A tryptophan in a surface loop marked the binding site on this bacterial DUF6228 family protein. Around it lay other greasy side chains mixed with charged ones, and an 84-residue minibinder was modelled with two helices across that patch.

Target: MVEEDKTSPAVHVGGGRPRAIKLCFHRLTRSFPEEQDDSMRDFLVTAHSEAVQIEVTVRPWAGDGLDVFLAELAEEFRGWNGARIWRSLERDLTLSAEHAGSHVQLTWGLHDRLPDDEWHFEATTDHAPGEAMRNLAIEMRTFLESEPLE

Starting binder: GYRLPLNEDVTVIVDVWREGGRVKVDAEVEYRGEDPLTKKELHDVLEKLLVDVYYILEGYGLDEEEQFYLAYKVLRMFVAKINQ

Predicted structure:
Amino acid sequence: MVEEDKTSPAVHVGGGRPRAIKLCFHRLTRSFPEEQDDSMRDFLVTAHSEAVQIEVTVRPWAGDGLDVFLAELAEEFRGWNGARIWRSLERDLTLSAEHAGSHVQLTWGLHDRLPDDEWHFEATTDHAPGEAMRNLAIEMRTFLESEPLE
Amino acid sequence: GYRLPLNEDVTVIVDVWREGGRVKVDAEVEYRGEDPLTKKELHDVLEKLLVDVYYILEGYGLDEEEQFYLAYKVLRMFVAKINQ
């Protein structure tokens, strides 16, 4: 059971060693707060380590199925060939997944979104196949379905 | 209007005009495929449509928020019509 004291919903990825990149997905908000029944959302992704601090706003079309993508990777715990690719509609966030036998490598891209697309930053995180990937998928779904901030 | 051939089967016709000082949008869809678009195909078409609409809207003097709002309005119209 996740304790939801006074902390806003967030997903933390990576950071398994002192110098590793850690990603934080947080601050889900409504993209169009004046539209009563709109499902468009924004959220922040922060990547940090001792050497790096970067933050982007991600505007997926209703999450663009990031949680579904992660769940599908978790179901294929035995492995797959090559890279599996996900991207948000505006390509502000991208994800490339490779199965390396003993672990899944996730390469996260944080981008200057379309149409400009002038820069990007990439960071790789490693995950045990199966349950760790399933937990990440569940955490991401919980975040994406959470009540947006105002 | 602007005729946007997004792939072999999908063309979107986007109209943009001013009415009472406000910029308005409308979209019509021509679909030539036999089957509904797969999720991947839909995502690819939506991405291309979004980019094309952003370039069209650059000519109308909109701030970023208005441009984002109108671009996504076109996308919603497309989704509603392609699912007919």

Every structure and binding outcome here was predicted by computer, and none was measured.

Initially, the binder's first helix (including positions 43 to 59) ran past target Arg87, Leu89, Glu90, Leu114 and Pro115. The second (including 68 to 79) covered target Phe32, Met40 and that tryptophan, Trp61. Each variant added mutations to the parent, the best binder so far, and was dropped unless it improved on it.

Glutamate in place of His43, with lysine in place of Leu50, was expected to hurt badly. Both original residues had rested against target Leu89, which may tolerate charged neighbours poorly. No reliable binding arrangement emerged.

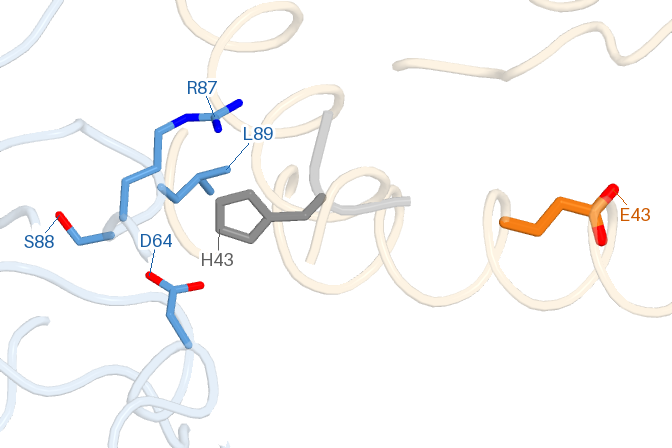
Glutamate for His43, overlaid on the parent's pose near target Arg87 and Leu89 (old side chain gray, new orange, target blue). In every panel, a dashed line is a polar contact in that particular model; the discussion ignores those that don't recur across predictions.

Proline in place of Glu47 and isoleucine in place of Leu75 were also expected to hurt greatly. Isoleucine still touched target Trp61, but the salt bridge to target Arg91 vanished, as did binder His43's hydrogen bond. Proline, lacking a backbone NH, may have disturbed the helix.

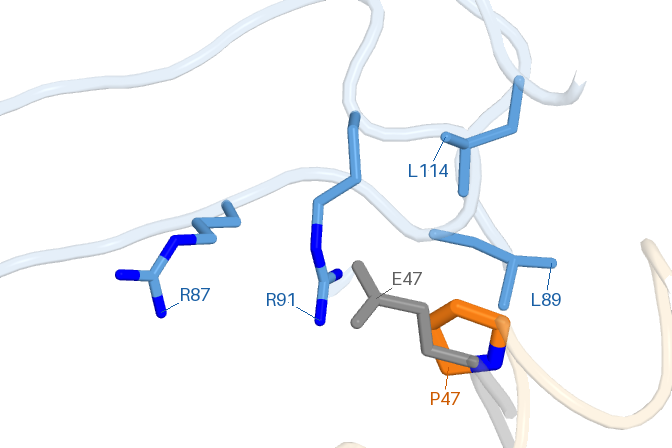
Proline for Glu47, near target Leu89, Arg91 and Leu114.

Isoleucine in place of both Val51 and Arg76, plus asparagine in place of Tyr54, was expected to hurt. The isoleucines kept contact with target Leu114 and Trp61, but the salt bridge to target Asp38 went, and the short asparagine lost tyrosine's hold on target Glu90 and Pro115.

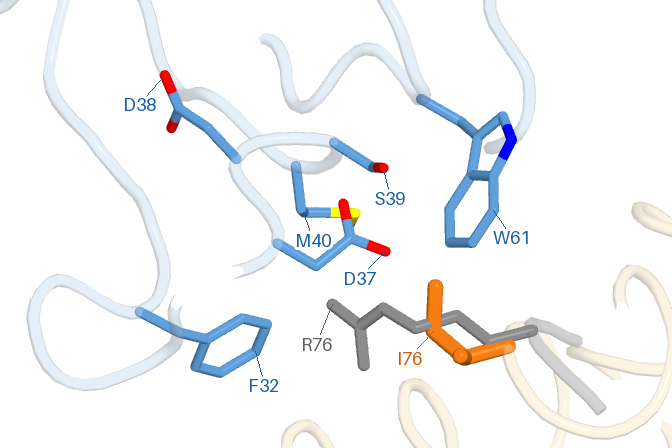
Isoleucine for Arg76, near target Asp38 and Trp61.

Tryptophan in place of Glu47 and asparagine in place of Leu50 were expected to hurt severely. The binder could not be placed reliably, perhaps because it had given up both a charged partner for target Arg91 and hydrophobic cover for target Leu89.

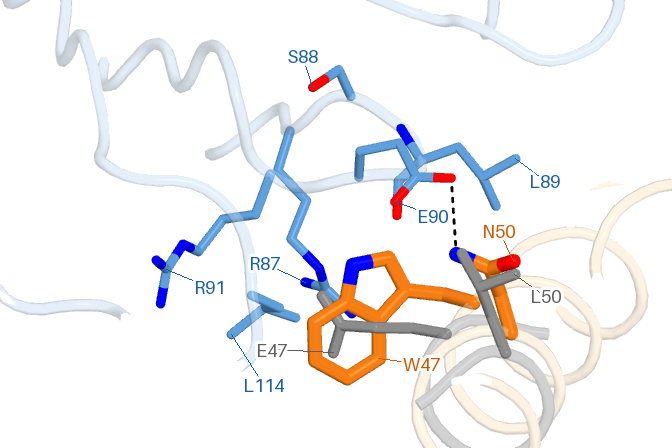
Tryptophan for Glu47 and asparagine for Leu50, near target Leu89 and Arg91.

A variant with asparagine in place of Glu47, valine in place of Leu75 and proline in place of Arg76 was expected to hurt binding. Asparagine hydrogen-bonded to the backbone of target Leu89 and valine found hydrophobic neighbours, but the salt bridges to target Arg91 and Asp38 disappeared.

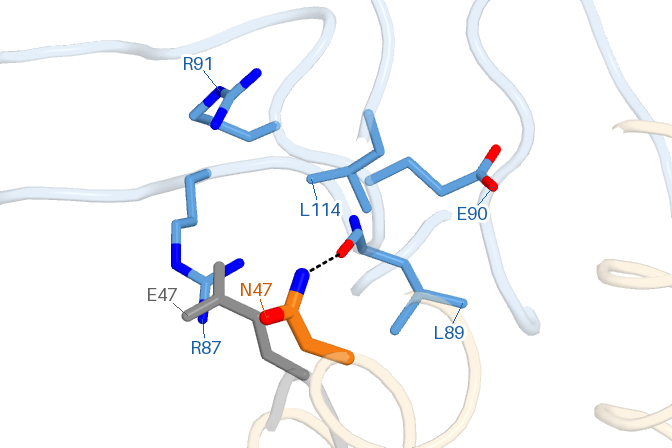
Asparagine for Glu47, near target Leu89 and Arg91.

Phenylalanine in place of His43, arginine in place of Tyr55 and aspartate in place of Gly59 were expected to help, and this variant became the parent. Phenylalanine lay against target Arg87 and Leu89 without histidine's hydrogen bond, while binder Leu46 gained contact with target Trp61. Arginine stayed on target Pro115, and aspartate made no lasting contact. The greasier ring plausibly contributed, though these mutations were not tested separately.

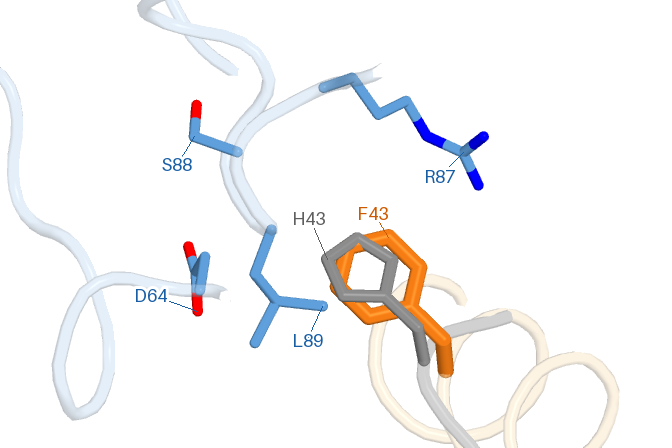
Phenylalanine for His43, near target Arg87 and Leu89.

Methionine in place of Glu58, with proline in place of Tyr72, was expected to hurt a great deal. Position 58 had little contact to lose. The tyrosine, however, had spanned target Phe32, Met40, Trp61 and Leu89 while hydrogen-bonding to Glu90. Proline kept only part of that footprint and probably strained the helix.

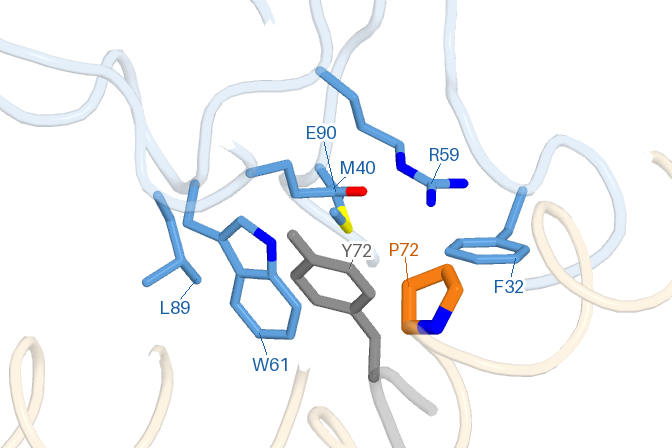
Proline for Tyr72, near target Phe32, Met40, Trp61 and Glu90.

Lysine in place of Asp44, alanine in place of Leu46 and glutamine in place of Leu50 were expected to hurt badly. No dependable pose was found. The aspartate had paired with target Arg87, which lysine would tend to repel, and the leucines had covered target Trp61 and Leu89.

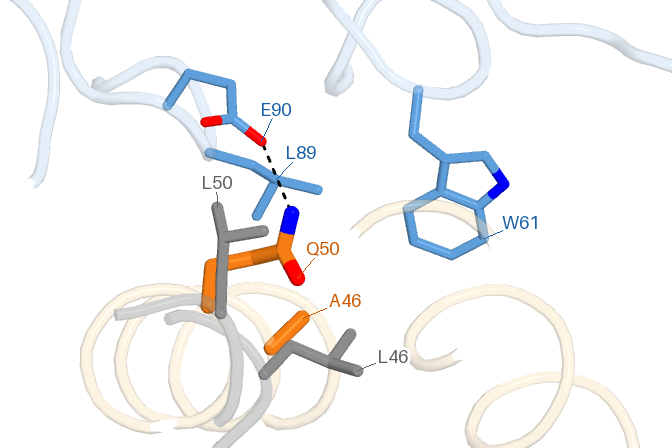
Alanine for Leu46 and glutamine for Leu50, near target Trp61, Leu89 and Glu90.

Glycine in place of Asp44, valine in place of Leu46 and alanine in place of Val51 were likewise expected to hurt greatly. Valine still reached target Trp61 and Leu89, but the other shortened residues let go of target Arg87 and Leu114, and the binder shifted position.

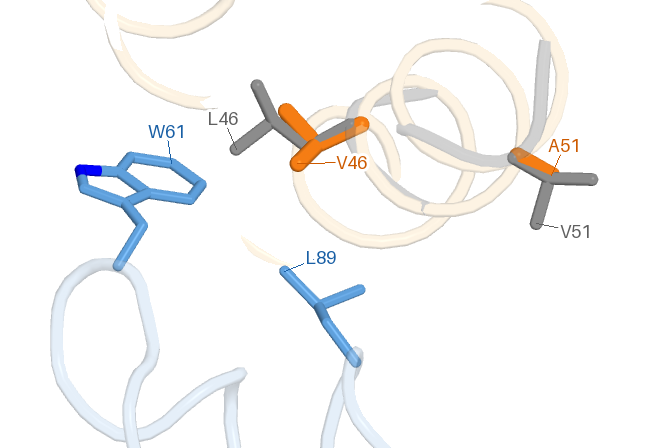
Valine for Leu46 and alanine for Val51, near target Trp61 and Leu89, with the parent overlaid on the new pose.

Putting glutamine in place of Phe43 and valine in place of Arg76 was expected to hurt. Glutamine only grazed target Arg87 and left Leu89, while valine touched target Trp61 but could not pair with Asp38. Binder Tyr72 also lost its hydrogen bond to target Glu90.

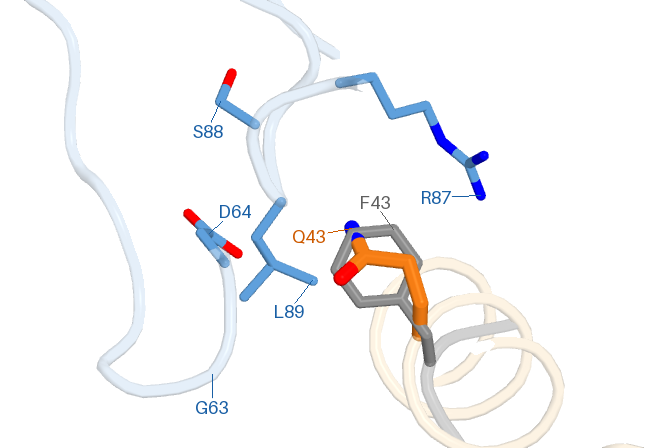
Glutamine for Phe43, near target Arg87 and Leu89.

Histidine in place of Phe43, with lysine in place of Phe68, was expected to make little difference. Histidine hydrogen-bonded to target Asp64. Lysine kept contact with target Phe32 and formed a salt bridge to target Asp42, though close to the target's positive Arg59. Gains and losses may have cancelled.

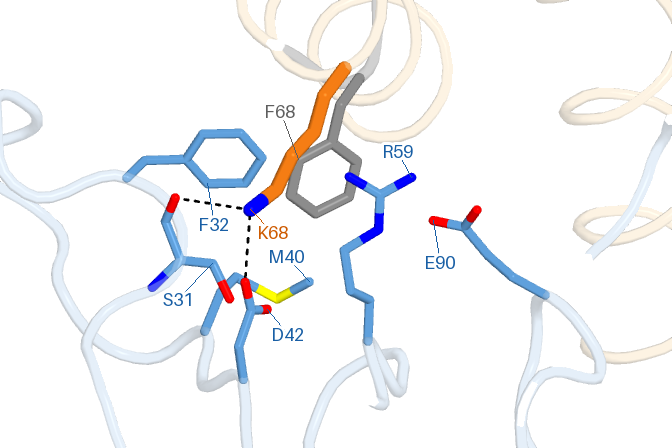
Lysine for Phe68, near target Phe32, Asp42 and Arg59.

Arginine in place of Phe68 and lysine in place of Arg76 were expected to help, and both passed into the new parent. Arginine retained the ring's contacts with target Phe32 and Arg59, despite the latter's like charge, and added a salt bridge to target Asp42. Lysine exchanged the bridge to target Asp38 for contact with Met40 and Trp61. Long side chains with charged tips may suit this mixed surface.

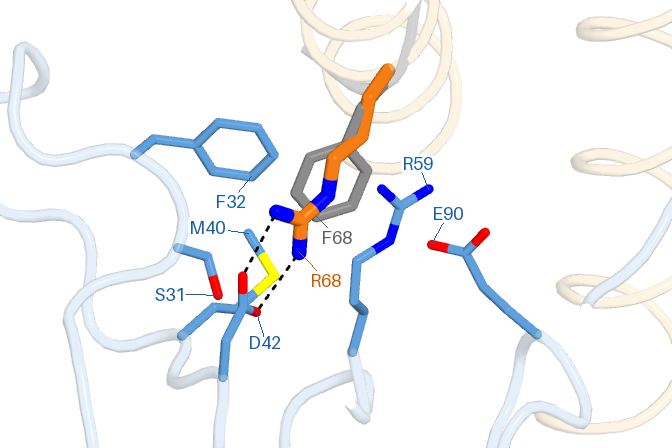
Arginine for Phe68, near target Phe32, Asp42 and Arg59.

Asparagine in place of Asp44, alongside lysine in place of Arg68, was expected to hurt. The salt bridge to target Arg87 became a hydrogen bond, whereas lysine kept arginine's partners. The lost charge offered the more visible explanation, although lysine may also have fitted less well.

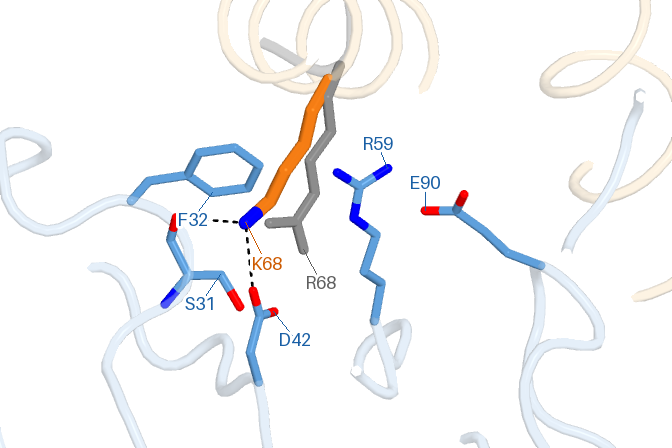
Lysine for Arg68, near target Phe32, Asp42 and Arg59.

Tyrosine in place of Leu46 and alanine in place of Leu75 were expected to hurt severely. Both leucines had touched target Trp61. Tyrosine still did, but alanine scarcely reached it, suggesting that extra bulk at one position could not replace cover lost at the other.

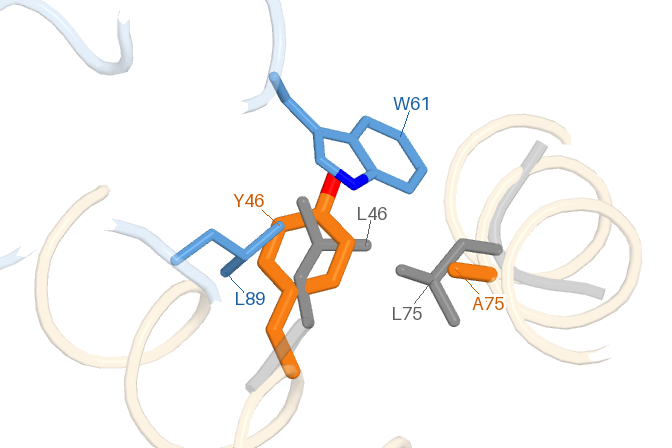
Tyrosine for Leu46 and alanine for Leu75, near target Trp61 and Leu89.

Together, tyrosine in place of Phe43, methionine in place of Leu50 and tryptophan in place of Arg68 were expected to hurt badly. Tyrosine added hydrogen bonds to the target backbone and tryptophan made broad contact, but methionine left target Leu89 and the salt bridge to target Asp42 was gone.

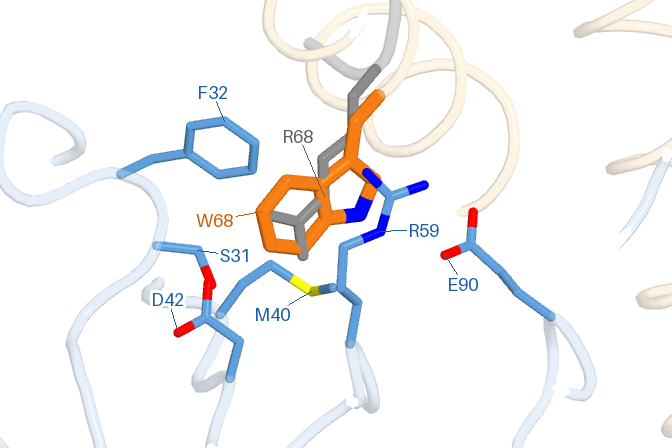
Tryptophan for Arg68, near target Phe32, Met40, Asp42 and Arg59.

Tyrosine in place of Leu46, leucine in place of Glu58 and methionine in place of Tyr69 were expected to hurt. Leucine removed a negative charge near target Asp116. However, position 46 came away from target Trp61, and methionine merely brushed target Phe32, losing the hydrogen bond to target Glu35.

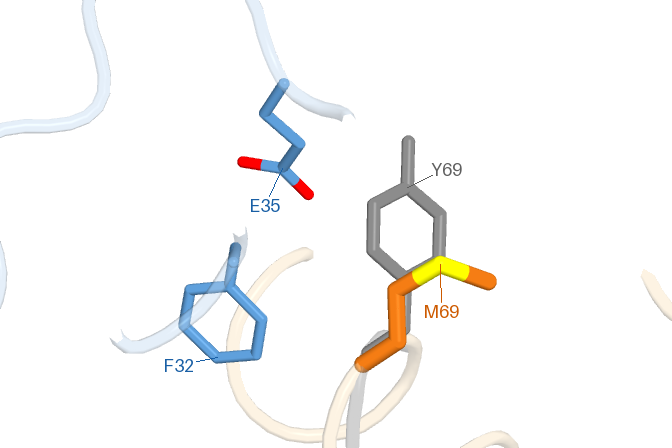
Methionine for Tyr69, near target Phe32 and Glu35.

Proline in place of Phe43, combined with asparagine in place of Glu47, was expected to hurt too. Proline lost most of the ring's contacts. Asparagine hydrogen-bonded to the backbone of target Leu89 but gave up glutamate's salt bridge, which in this parent went to target Arg87.

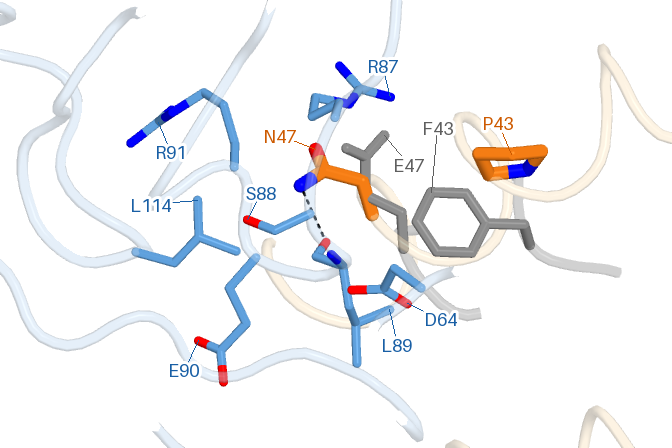
Asparagine for Glu47 and proline for Phe43, near target Arg87 and Leu89.

Tryptophan in place of Phe43 and histidine in place of Tyr54 were expected to hurt greatly. Tryptophan stayed against target Asp64 and Leu89 but left Arg87. Histidine touched target Pro115 without reproducing tyrosine's hydrogen bonds to target Arg59 and Glu90.

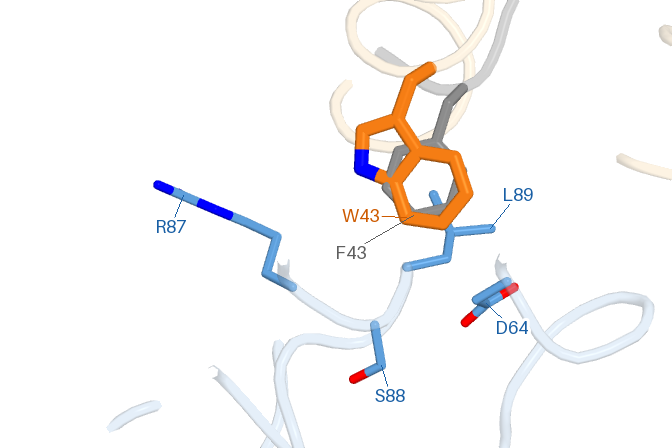
Tryptophan for Phe43, near target Asp64, Arg87 and Leu89.

Tryptophan in place of Phe43, now with arginine in place of Tyr54 and isoleucine in place of Leu75, was again expected to hurt severely. Tryptophan and isoleucine preserved their predecessors' contacts. Arginine formed a salt bridge with target Glu90 but lost target Pro115 and Arg59, hinting that charge alone could not replace the tyrosine.

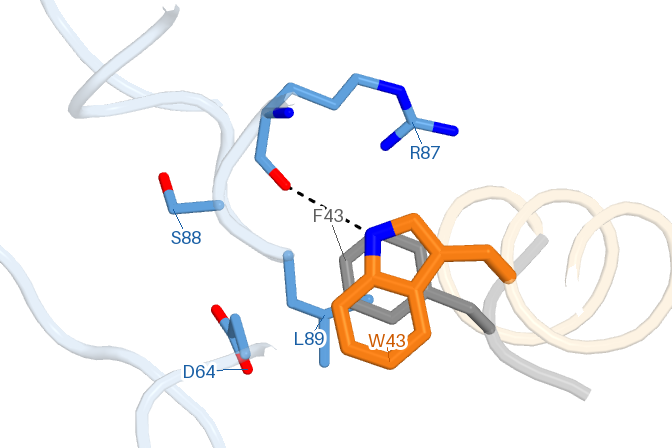
Tryptophan for Phe43, beside target Asp64, Arg87, Ser88 and Leu89.

The best design therefore carried Phe43, Arg55, Asp59, Arg68 and Lys76, mutations that together were expected to help greatly relative to the start.

Final binder: GYRLPLNEDVTVIVDVWREGGRVKVDAEVEYRGEDPLTKKELFDVLEKLLVDVYRILEDYGLDEEEQRYLAYKVLKMFVAKINQ

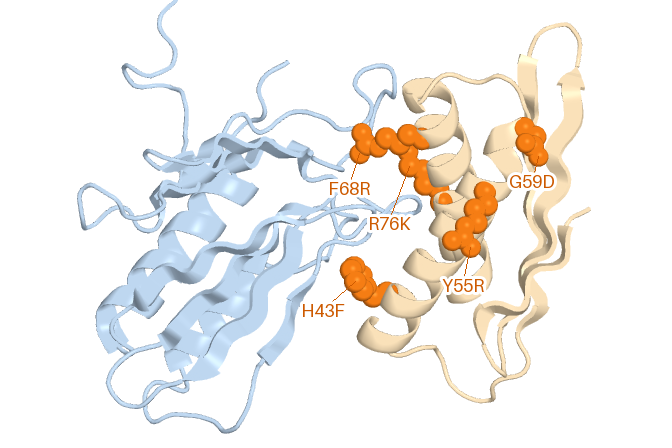
The final complex, with the target pale blue, the binder pale orange and the mutated side chains as orange spheres.

For this target, the predictions favored hydrophobic cover edged with matching charges. Binder Leu46, Leu75 and Val79 covered target Trp61, binder Phe43 and Leu50 met target Leu89, and binder Val51 met target Leu114. Tyrosines suited binder positions 54, 69 and 72, where each combined ring contact with hydrogen bonding to target Glu90 or Glu35. Around them, the preferred binder offered acids at 44 and 47 to target Arg87, arginine at 68 to target Asp42, and lysine at 76 to target Met40 and Trp61.

The predictions disfavored prolines in the helices, polar residues at 50, alanine at the hydrophobic positions, and loss of the interface tyrosines or the acids at 44 and 47. Because mutations always came in groups, these preferences remained inferences, but new hydrogen bonds repeatedly failed to rescue variants that gave up hydrophobic cover or a salt bridge.